The target is a GIY-YIG domain-containing protein from Thermococci, and the sequence used here may be a single domain of it: MKGSYFLVILLENDKVIRTKAREFPLKAGYYVYVGSAMNSLEKRVERHFREDKKLHWHIDYLLKEAELLRAYLIPSEERLEERLSLEVSKFGEPVEGFGAGDVRVSTNLYRFEEEPDKILVGVLTRLGLSWKTVKSAEEILE

The binder starts as this 78-residue minibinder: QEAVERINREFRREAARLGPDAQFYFAQAANNVKWDFVRAARRRGSPPSREELEALRATFRKLLEQAERLQQQQQQQQ

Folding the sequences together gives this model.
């Protein structure tokens, strides 16, 4: 199916995330990554849960150093990634330049001091969107 | 499909009267039930029957009642 997703990530210690072109100094905390998959939302999110994968996106490098706690799958025929990122940006501390190549926002990654799930559900509810929360690749197809 | 969304919106309006934790509980639980309901209808290849929609309403009602009890329990613990 087509759609967008949130990844809820725990970084337990301060780290510098080094990609091929950039370095991102990140403080310990909770992170929300906003992404899209207009071919297969299920396969894209499943890939994020896998440990053994080629590193392509900034998010791949972060996930090597942090724990992916859960994902929100948000089906949509429209591209909502930019709108969702803008909504999340109202509440989280932005990580400038992370993953934001083709969108009108400066970043797709936001830091929170506490678990962000109430904020995320509030955004999705306010926008009238449906979602599924999964904690593992196995839950995607349930 | 429009019937499912109408039912969902009806119960979300009722849940909006609750505190944030109870609203969060209801929104997550109701969304999971709705997701499974729609997915099951797609696998069958047919729209939901009236009986199935009434069962969905009953399920949402139970979830709302659980959210109300959660809120009441929190108030007693403060």
């Amino acid at each position: 199916m087509k759609g967008s997703y949130f990844l809820v990530i725990l970084l337990e210690n301060d780290k510098v995330i080094r990609t091929k072109a950039r370095e991102f100094p990140l403080k310990a905390g909770y992170y929300v990554y906003v992404g899209s998959a207009m071919n297969s939302l299920e396969k894209r999110v499943e890939r994020h849960f896998r440990e053994d994968k080629k590193l392509h996106w900034h998010i791949d490098y972060l996930l090597k150093e942090a724990e992916l706690l859960r994902a929100y799958l948000i089906p949509s025929e429209e591209r909502l990634e930019e709108r969702l990122s803008l909504e999340v940006s109202k509440f989280g501390e932005p990580v400038e330049g992370f993953g934001a190549g083709d969108v009108r926002v400066s970043t797709n990654l936001y830091r929170f001091e506490e678990e962000p799930d109430k904020i995320l559900v509030g955004v999705l509810t306010r926008l009238g969107l449906s979602w599924k929360t999964v904690k593992s690749a196995e839950e995607i197809l349930e | 499909q429009e019937a499912v969304e109408r039912i969902n919106r009806e119960f979300r309006r009722e849940a909006a009267r609750l505190g944030p934790d109870a609203q969060f509980y209801f929104a997550q639980a109701a969304n999971n039930v709705k997701w499974d309901f729609v997915r099951a209808a797609r696998r069958r290849g047919s729209p939901p029957s009236r009986e199935e929609l009434e069962a969905l309403r009953a399920t949402f009602r139970k979830l709302l009642e659980q959210a109300e009890r959660l809120q009441q329990q929190q108030q007693q613990q403060q």

The site lies mostly near the target's C-terminus. It includes a helix bearing D117, K118, V121 and T125, a loop running through L129, S130 and W131, and strand residues such as Y72, K132 and T133. Every structure and binding effect described here is a computational prediction, not a measurement. Each round makes one edit to the parent, meaning the best design so far.

## Round 1: position 27

Carrying A to L at position 27, in the binder's second helix, the complex is predicted to be far more stable than the starting design's. The start has no reliably modelled binding mode, whereas L27 settles against the target's V121, T125 and W131. Leucine probably fills a largely nonpolar patch that alanine is too short to cover. This design becomes the parent.

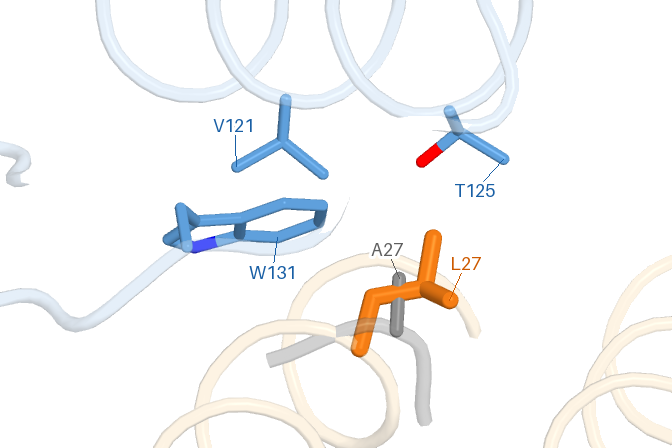
A to L at position 27 near target V121, T125 and W131, with the old side chain gray, the new one orange and target residues blue. The close-ups each come from a single predicted structure, whose polar contacts are dashed; only those that persist from model to model count as bonds in the text.

## Round 2: position 32

With N to S at position 32 in place, the binder is predicted to fall far short of the parent. N32, on the second helix, hydrogen-bonds to the backbone of target T133, and with serine no dependable complex emerges. The shorter side chain may be unable to reach that backbone. N32 stays.

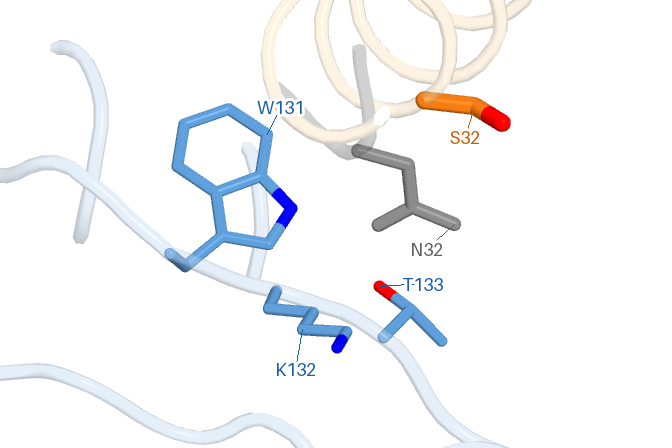
N to S at position 32, with target W131, K132 and T133.

## Round 3: position 31

After N to Q at position 31, also on the second helix, the binder plausibly binds better in the model. Like asparagine, glutamine touches target W131 and hydrogen-bonds to its backbone, but it also lies against S130. The extra methylene seems to add contact while preserving the amide's bond. Elsewhere, binder R12 gains contact with target T125, and binder R39 a hydrogen bond to the backbone of target L141. Q31 joins L27 in the parent.

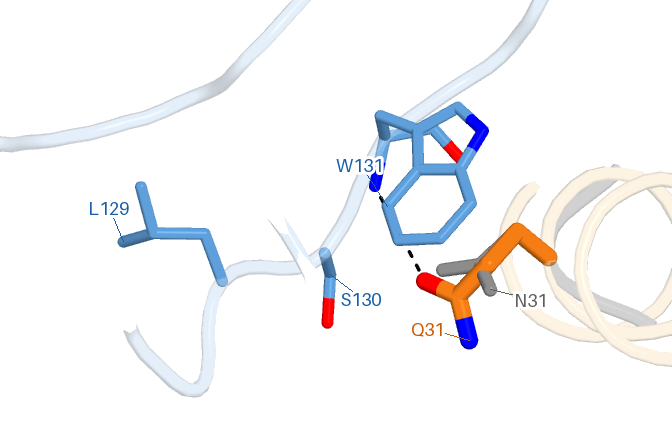
N to Q at position 31, with target L129, S130 and W131.

## Round 4: position 36

Changing D to N at position 36 is expected to weaken the complex greatly. D36, further along the second helix, forms a salt bridge with target K132, while asparagine manages only a hydrogen bond to it. Since the two side chains are almost the same shape, the negative charge is probably what matters. The parent keeps D36.

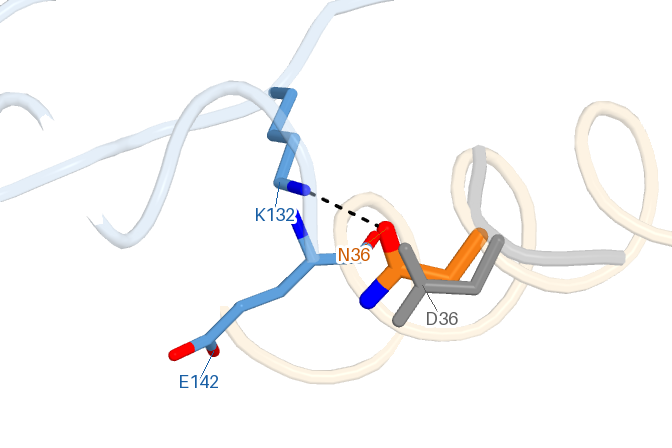
D to N at position 36, with target K132 and E142.

## Round 5: position 20

For the variant with P to E at position 20, predicted binding is about the same as the parent's. P20, near the start of the second helix, has no lasting contact with the target. Glutamate rests against target K118 but forms no salt bridge, so a new contact between oppositely charged residues need not bring a gain. The edit is not kept.

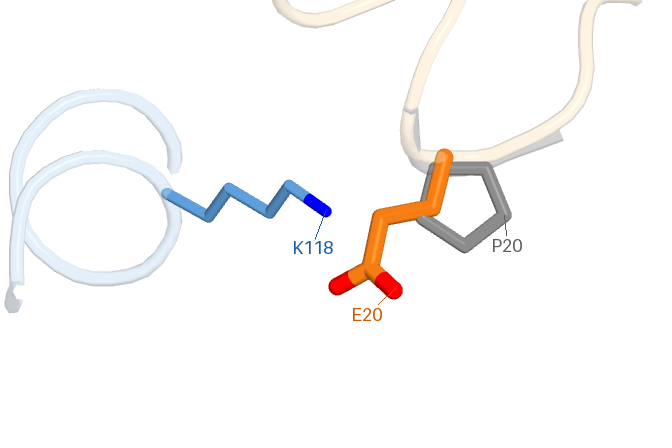
P to E at position 20, with target K118.

## Round 6: position 27

With L to D at position 27, predicted binding drops sharply. Leucine covers target V121, T125 and W131, whereas aspartate only grazes V121 and W131. Binder R12 also loses its contacts with target T125 and L129, and binder Q28 its packing against V121. A short, charged group is costly to bury on a nonpolar patch, which likely unsettles the neighbouring contacts too. L27 remains.

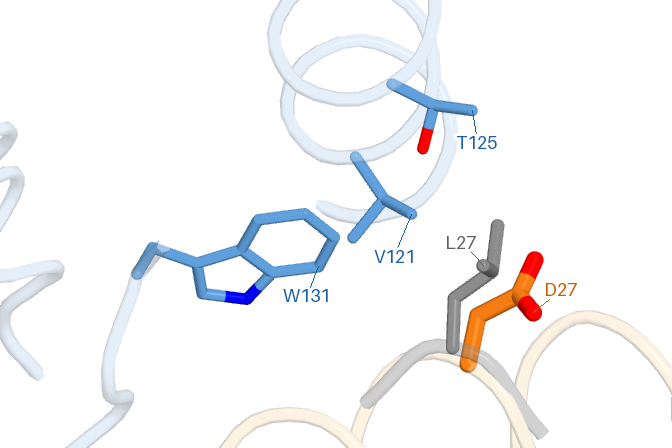
L to D at position 27, with target V121, T125 and W131.

## Round 7: position 8

Carrying N to T at position 8, in the first helix, the modelled complex appears far less stable than the parent's. N8 only brushes target S130, and threonine makes no sustained contact. The wider losses are binder R12's bond to the target's L129 backbone, L27's contact with target W131 and Q28's packing on target Y72. Threonine branches close to the backbone and suits helices poorly, so it may shift the binder, though the local contact alone cannot explain the drop. The edit is discarded.

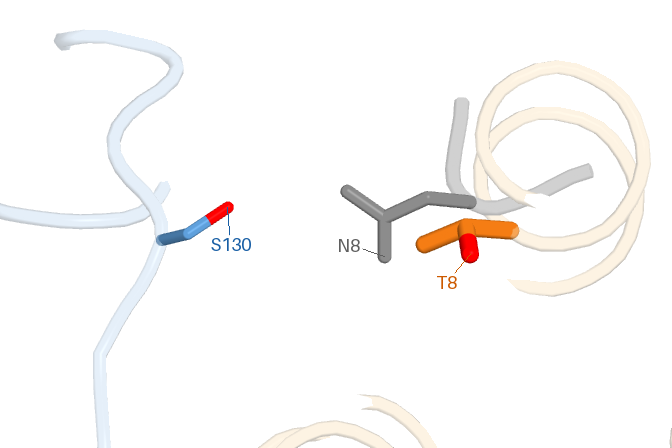
N to T at position 8, with target S130.

## Round 8: position 39

With R to Q at position 39 in place, the binder is predicted to roughly match the parent. R39, on the second helix, hydrogen-bonds to the backbone of target I140 and L141 and leans on L141 and E142. Glutamine gives all this up for a glancing contact with target M1, and binder R12 leaves target T125. These contacts apparently contribute little. The parent is unchanged.

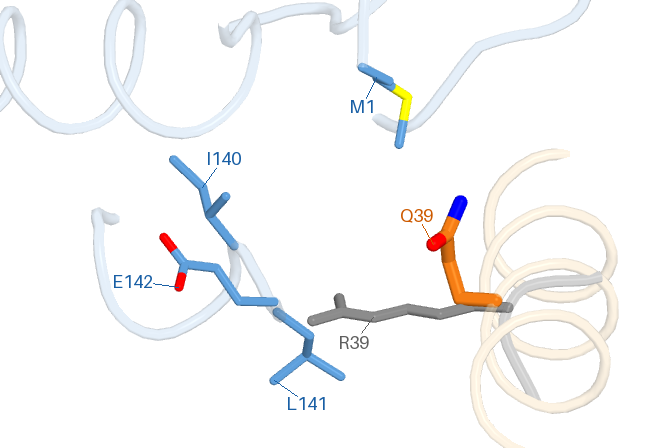
R to Q at position 39, with target M1, I140, L141 and E142.

## Round 9: position 32

After N to T at position 32, the binder is predicted to bind far worse. As with serine, a design that had N32 bonded to the target's T133 backbone now yields no trustworthy complex. Both replacements offer a hydroxyl, so polarity alone seems insufficient, and the reach and geometry of the amide probably count. N32 is retained.

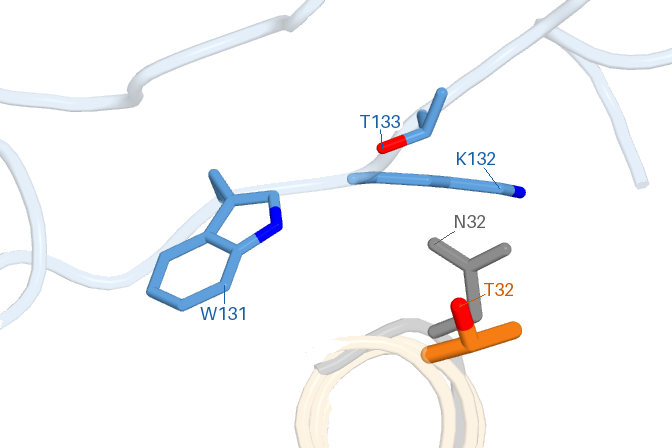
N to T at position 32, with target W131, K132 and T133.

## Round 10: position 24

Changing F to M at position 24 is expected to weaken the complex severely. F24, on the second helix, lies against D117, K118 and V121 of the target helix, and the methionine variant cannot be placed with confidence. A flat, rigid ring may cover valine and the carbon portions of the charged residues better than a slim, flexible chain. F24 stays.

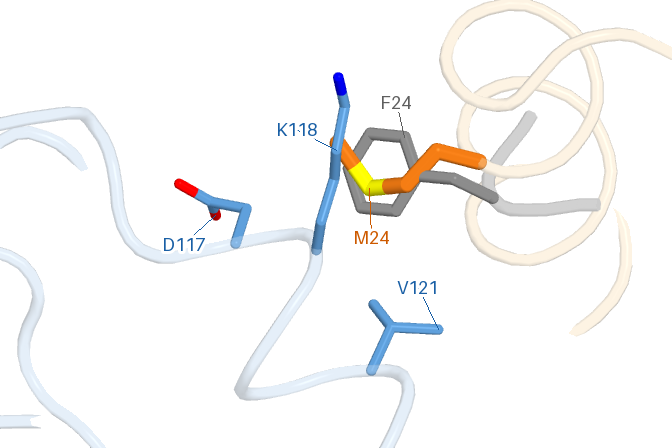
F to M at position 24, with target D117, K118 and V121.

## Round 11: position 8

For the variant with N to D at position 8, the interface is predicted to bind better. Aspartate skims target S130 just as asparagine does, and binder R12 loses its contact with target T125, so the contacts do not explain the gain. Unlike threonine, aspartate keeps asparagine's shape, and its charge might steady the first helix by pairing with R12 one turn away, but that is conjecture. The new parent carries D8, L27 and Q31.

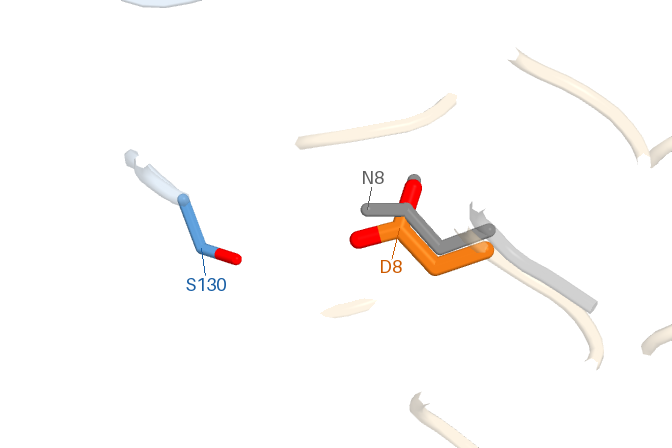
N to D at position 8, with target S130.

## Round 12: position 31

With Q to M at position 31, predicted binding stays about level. Methionine lies against target S130 and W131 as glutamine does, but lacks the hydrogen bond to the W131 backbone. This suggests that a long, unbranched side chain matters more than the bond, or that nonpolar contact makes up for it. Q31 remains in the parent.

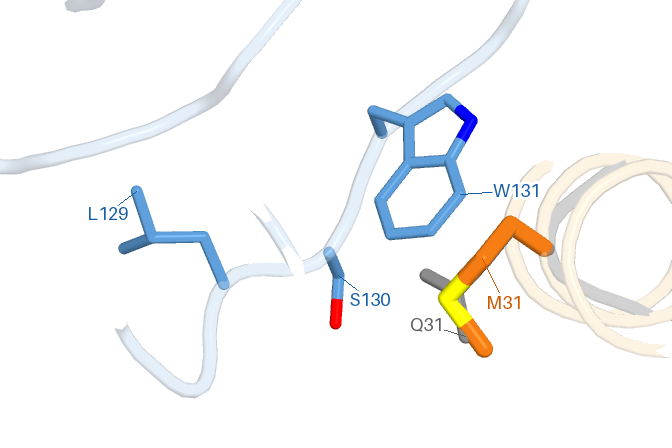
Q to M at position 31, with target L129, S130 and W131.

## Round 13: position 31

Carrying Q to Y at position 31, the complex is predicted to be much less stable. Glutamine's fit against target S130 and W131 gives way to a model with no convincing binding mode. A space that accepts glutamine or methionine may be too tight for a rigid aromatic ring. Tyrosine is not adopted.

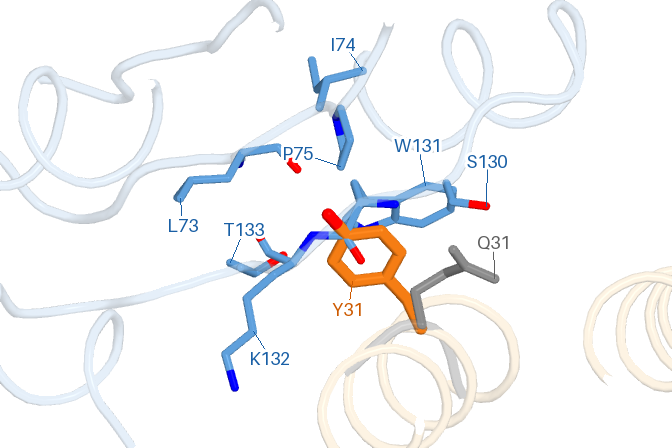
Q to Y at position 31, laid onto the parent's pose, with target L73, I74, P75 and S130 to T133.

## Round 14: position 39

With R to K at position 39 in place, the binder is expected to perform much like the parent. In this parent, R39 merely rests on target E142. Lysine keeps that contact and adds a salt bridge to target E42 and a hydrogen bond to the target's I140 backbone. As in round 8, changing these contacts has little effect, perhaps because water competes for polar groups at the interface's edge. R39 stays.

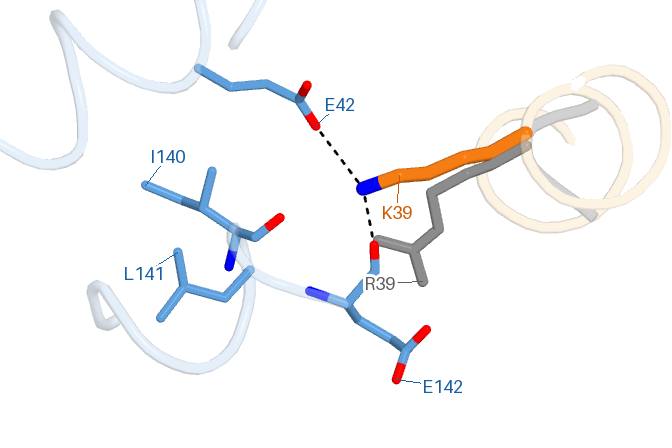
R to K at position 39, with target E42, I140, L141 and E142.

## Round 15: position 27

After L to F at position 27, the binder plausibly binds about as well in the model. Phenylalanine keeps leucine's contacts with target T125 and W131 but loses V121. Set beside alanine and aspartate, this suggests the patch needs a sizeable hydrophobic side chain and allows some freedom in shape. The parent keeps L27.

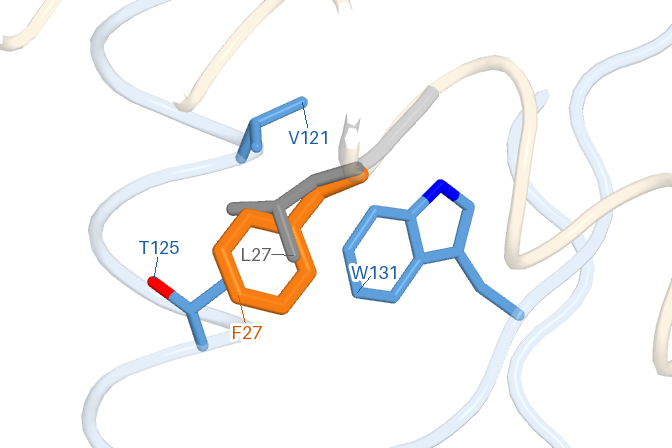
L to F at position 27, with target V121, T125 and W131.

## Round 16: position 28

Changing Q to K at position 28 is expected to weaken the complex markedly. From the second helix, Q28 hydrogen-bonds to target Y72, W131 and T133 and packs against Y72 and V121. Lysine makes only faint contact with W131 and T133. An amide both donates and accepts hydrogen bonds, while lysine only donates and brings a charge, so it probably cannot satisfy this network. Q28 is retained.

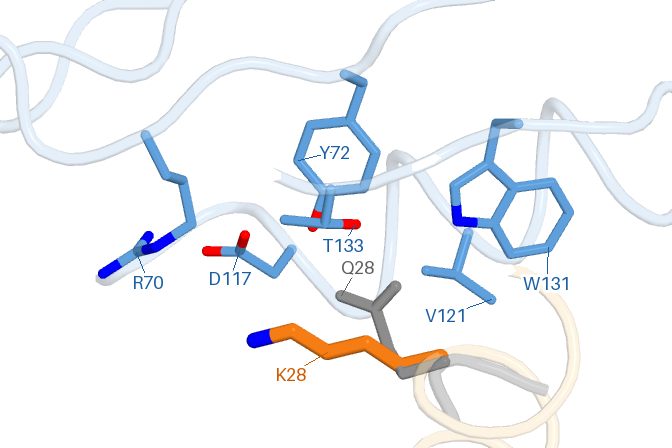
Q to K at position 28, with target R70, Y72, D117, V121, W131 and T133.

## Round 17: position 31

For the variant with Q to D at position 31, predicted binding is far worse. Q31 touches target S130 and W131 and bonds to the W131 backbone, but aspartate leaves the binder without a reliable placement. Length alone is an unlikely cause, because the similarly sized asparagine supports a modelled complex. More probably, a negative charge sits badly against the loop's backbone carbonyls. The edit is dropped.

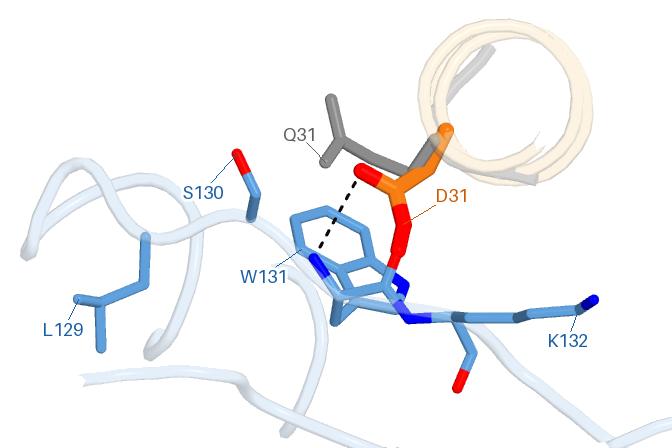
Q to D at position 31, with target L129, S130, W131 and K132.

## Round 18: position 12

With R to Y at position 12, predicted binding falls steeply. R12 reaches from the first helix to hydrogen-bond with the backbone of target L129, whereas tyrosine lies against target T125. Binder W35 gains contact with target W131, but binder Q31 loses S130. The new packing apparently cannot replace arginine's long, flexible link to the loop. R12 stays.

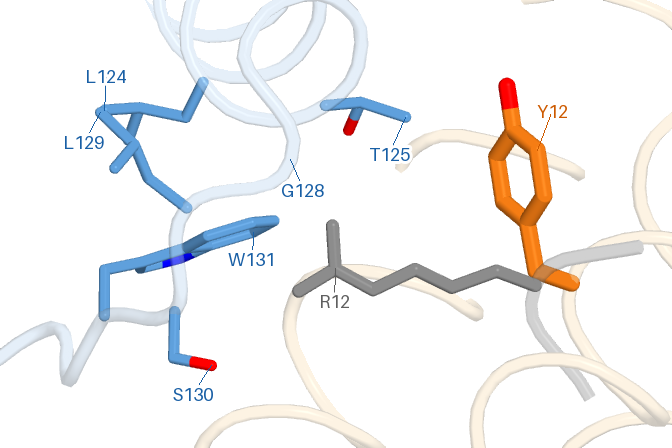
R to Y at position 12, with target L124, T125 and G128 to W131.

## What the target favors

The best design overall comes from round 11 and carries A to L at position 27, N to Q at position 31 and N to D at position 8. It has a confidently modelled interface and is predicted to bind far better than the start: QEAVERIDREFRREAARLGPDAQFYFLQAAQNVKWDFVRAARRRGSPPSREELEALRATFRKLLEQAERLQQQQQQQQ

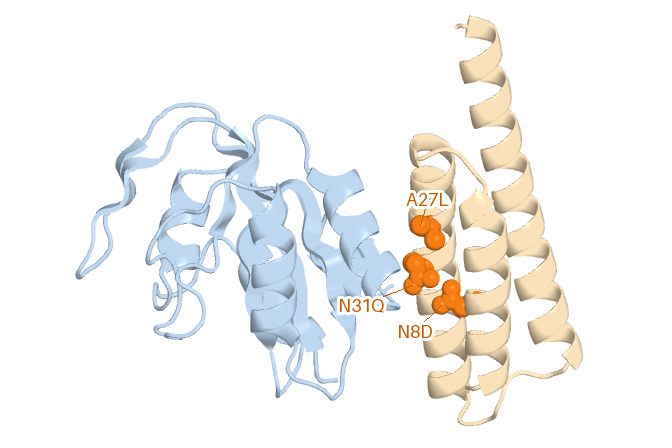
The final complex, with the target pale blue, the binder pale orange and side chains that differ from the start as orange spheres.

The predictions favor a binder whose second helix supplies both hydrophobic cover and well-placed amides. They favor phenylalanine over methionine at 24, against the target helix, and leucine or phenylalanine at 27, against target T125 and W131. Glutamine at 28 serves target Y72, W131 and T133, and asparagine at 32 meets the T133 backbone. Between them, position 31 does best with a long, uncharged, unbranched residue, either glutamine or methionine.

Around this core, the predictions favor aspartate at 36 for target K132, arginine at 12 for the target's L129 backbone, and aspartate at 8 for reasons that remain unclear. Binder D21 pairs with target K118, binder K34 bonds to target S130, and binder W35 covers target M1, L73, P75 and K132, but these three are untested. Positions 20 and 39 tolerate the edits tried.

The predictions argue against alanine at 27, charge at 27, 28 or 31, an aromatic ring at 12 or 31, a short hydroxyl side chain at 8 or 32, and loss of the negative charge at 36.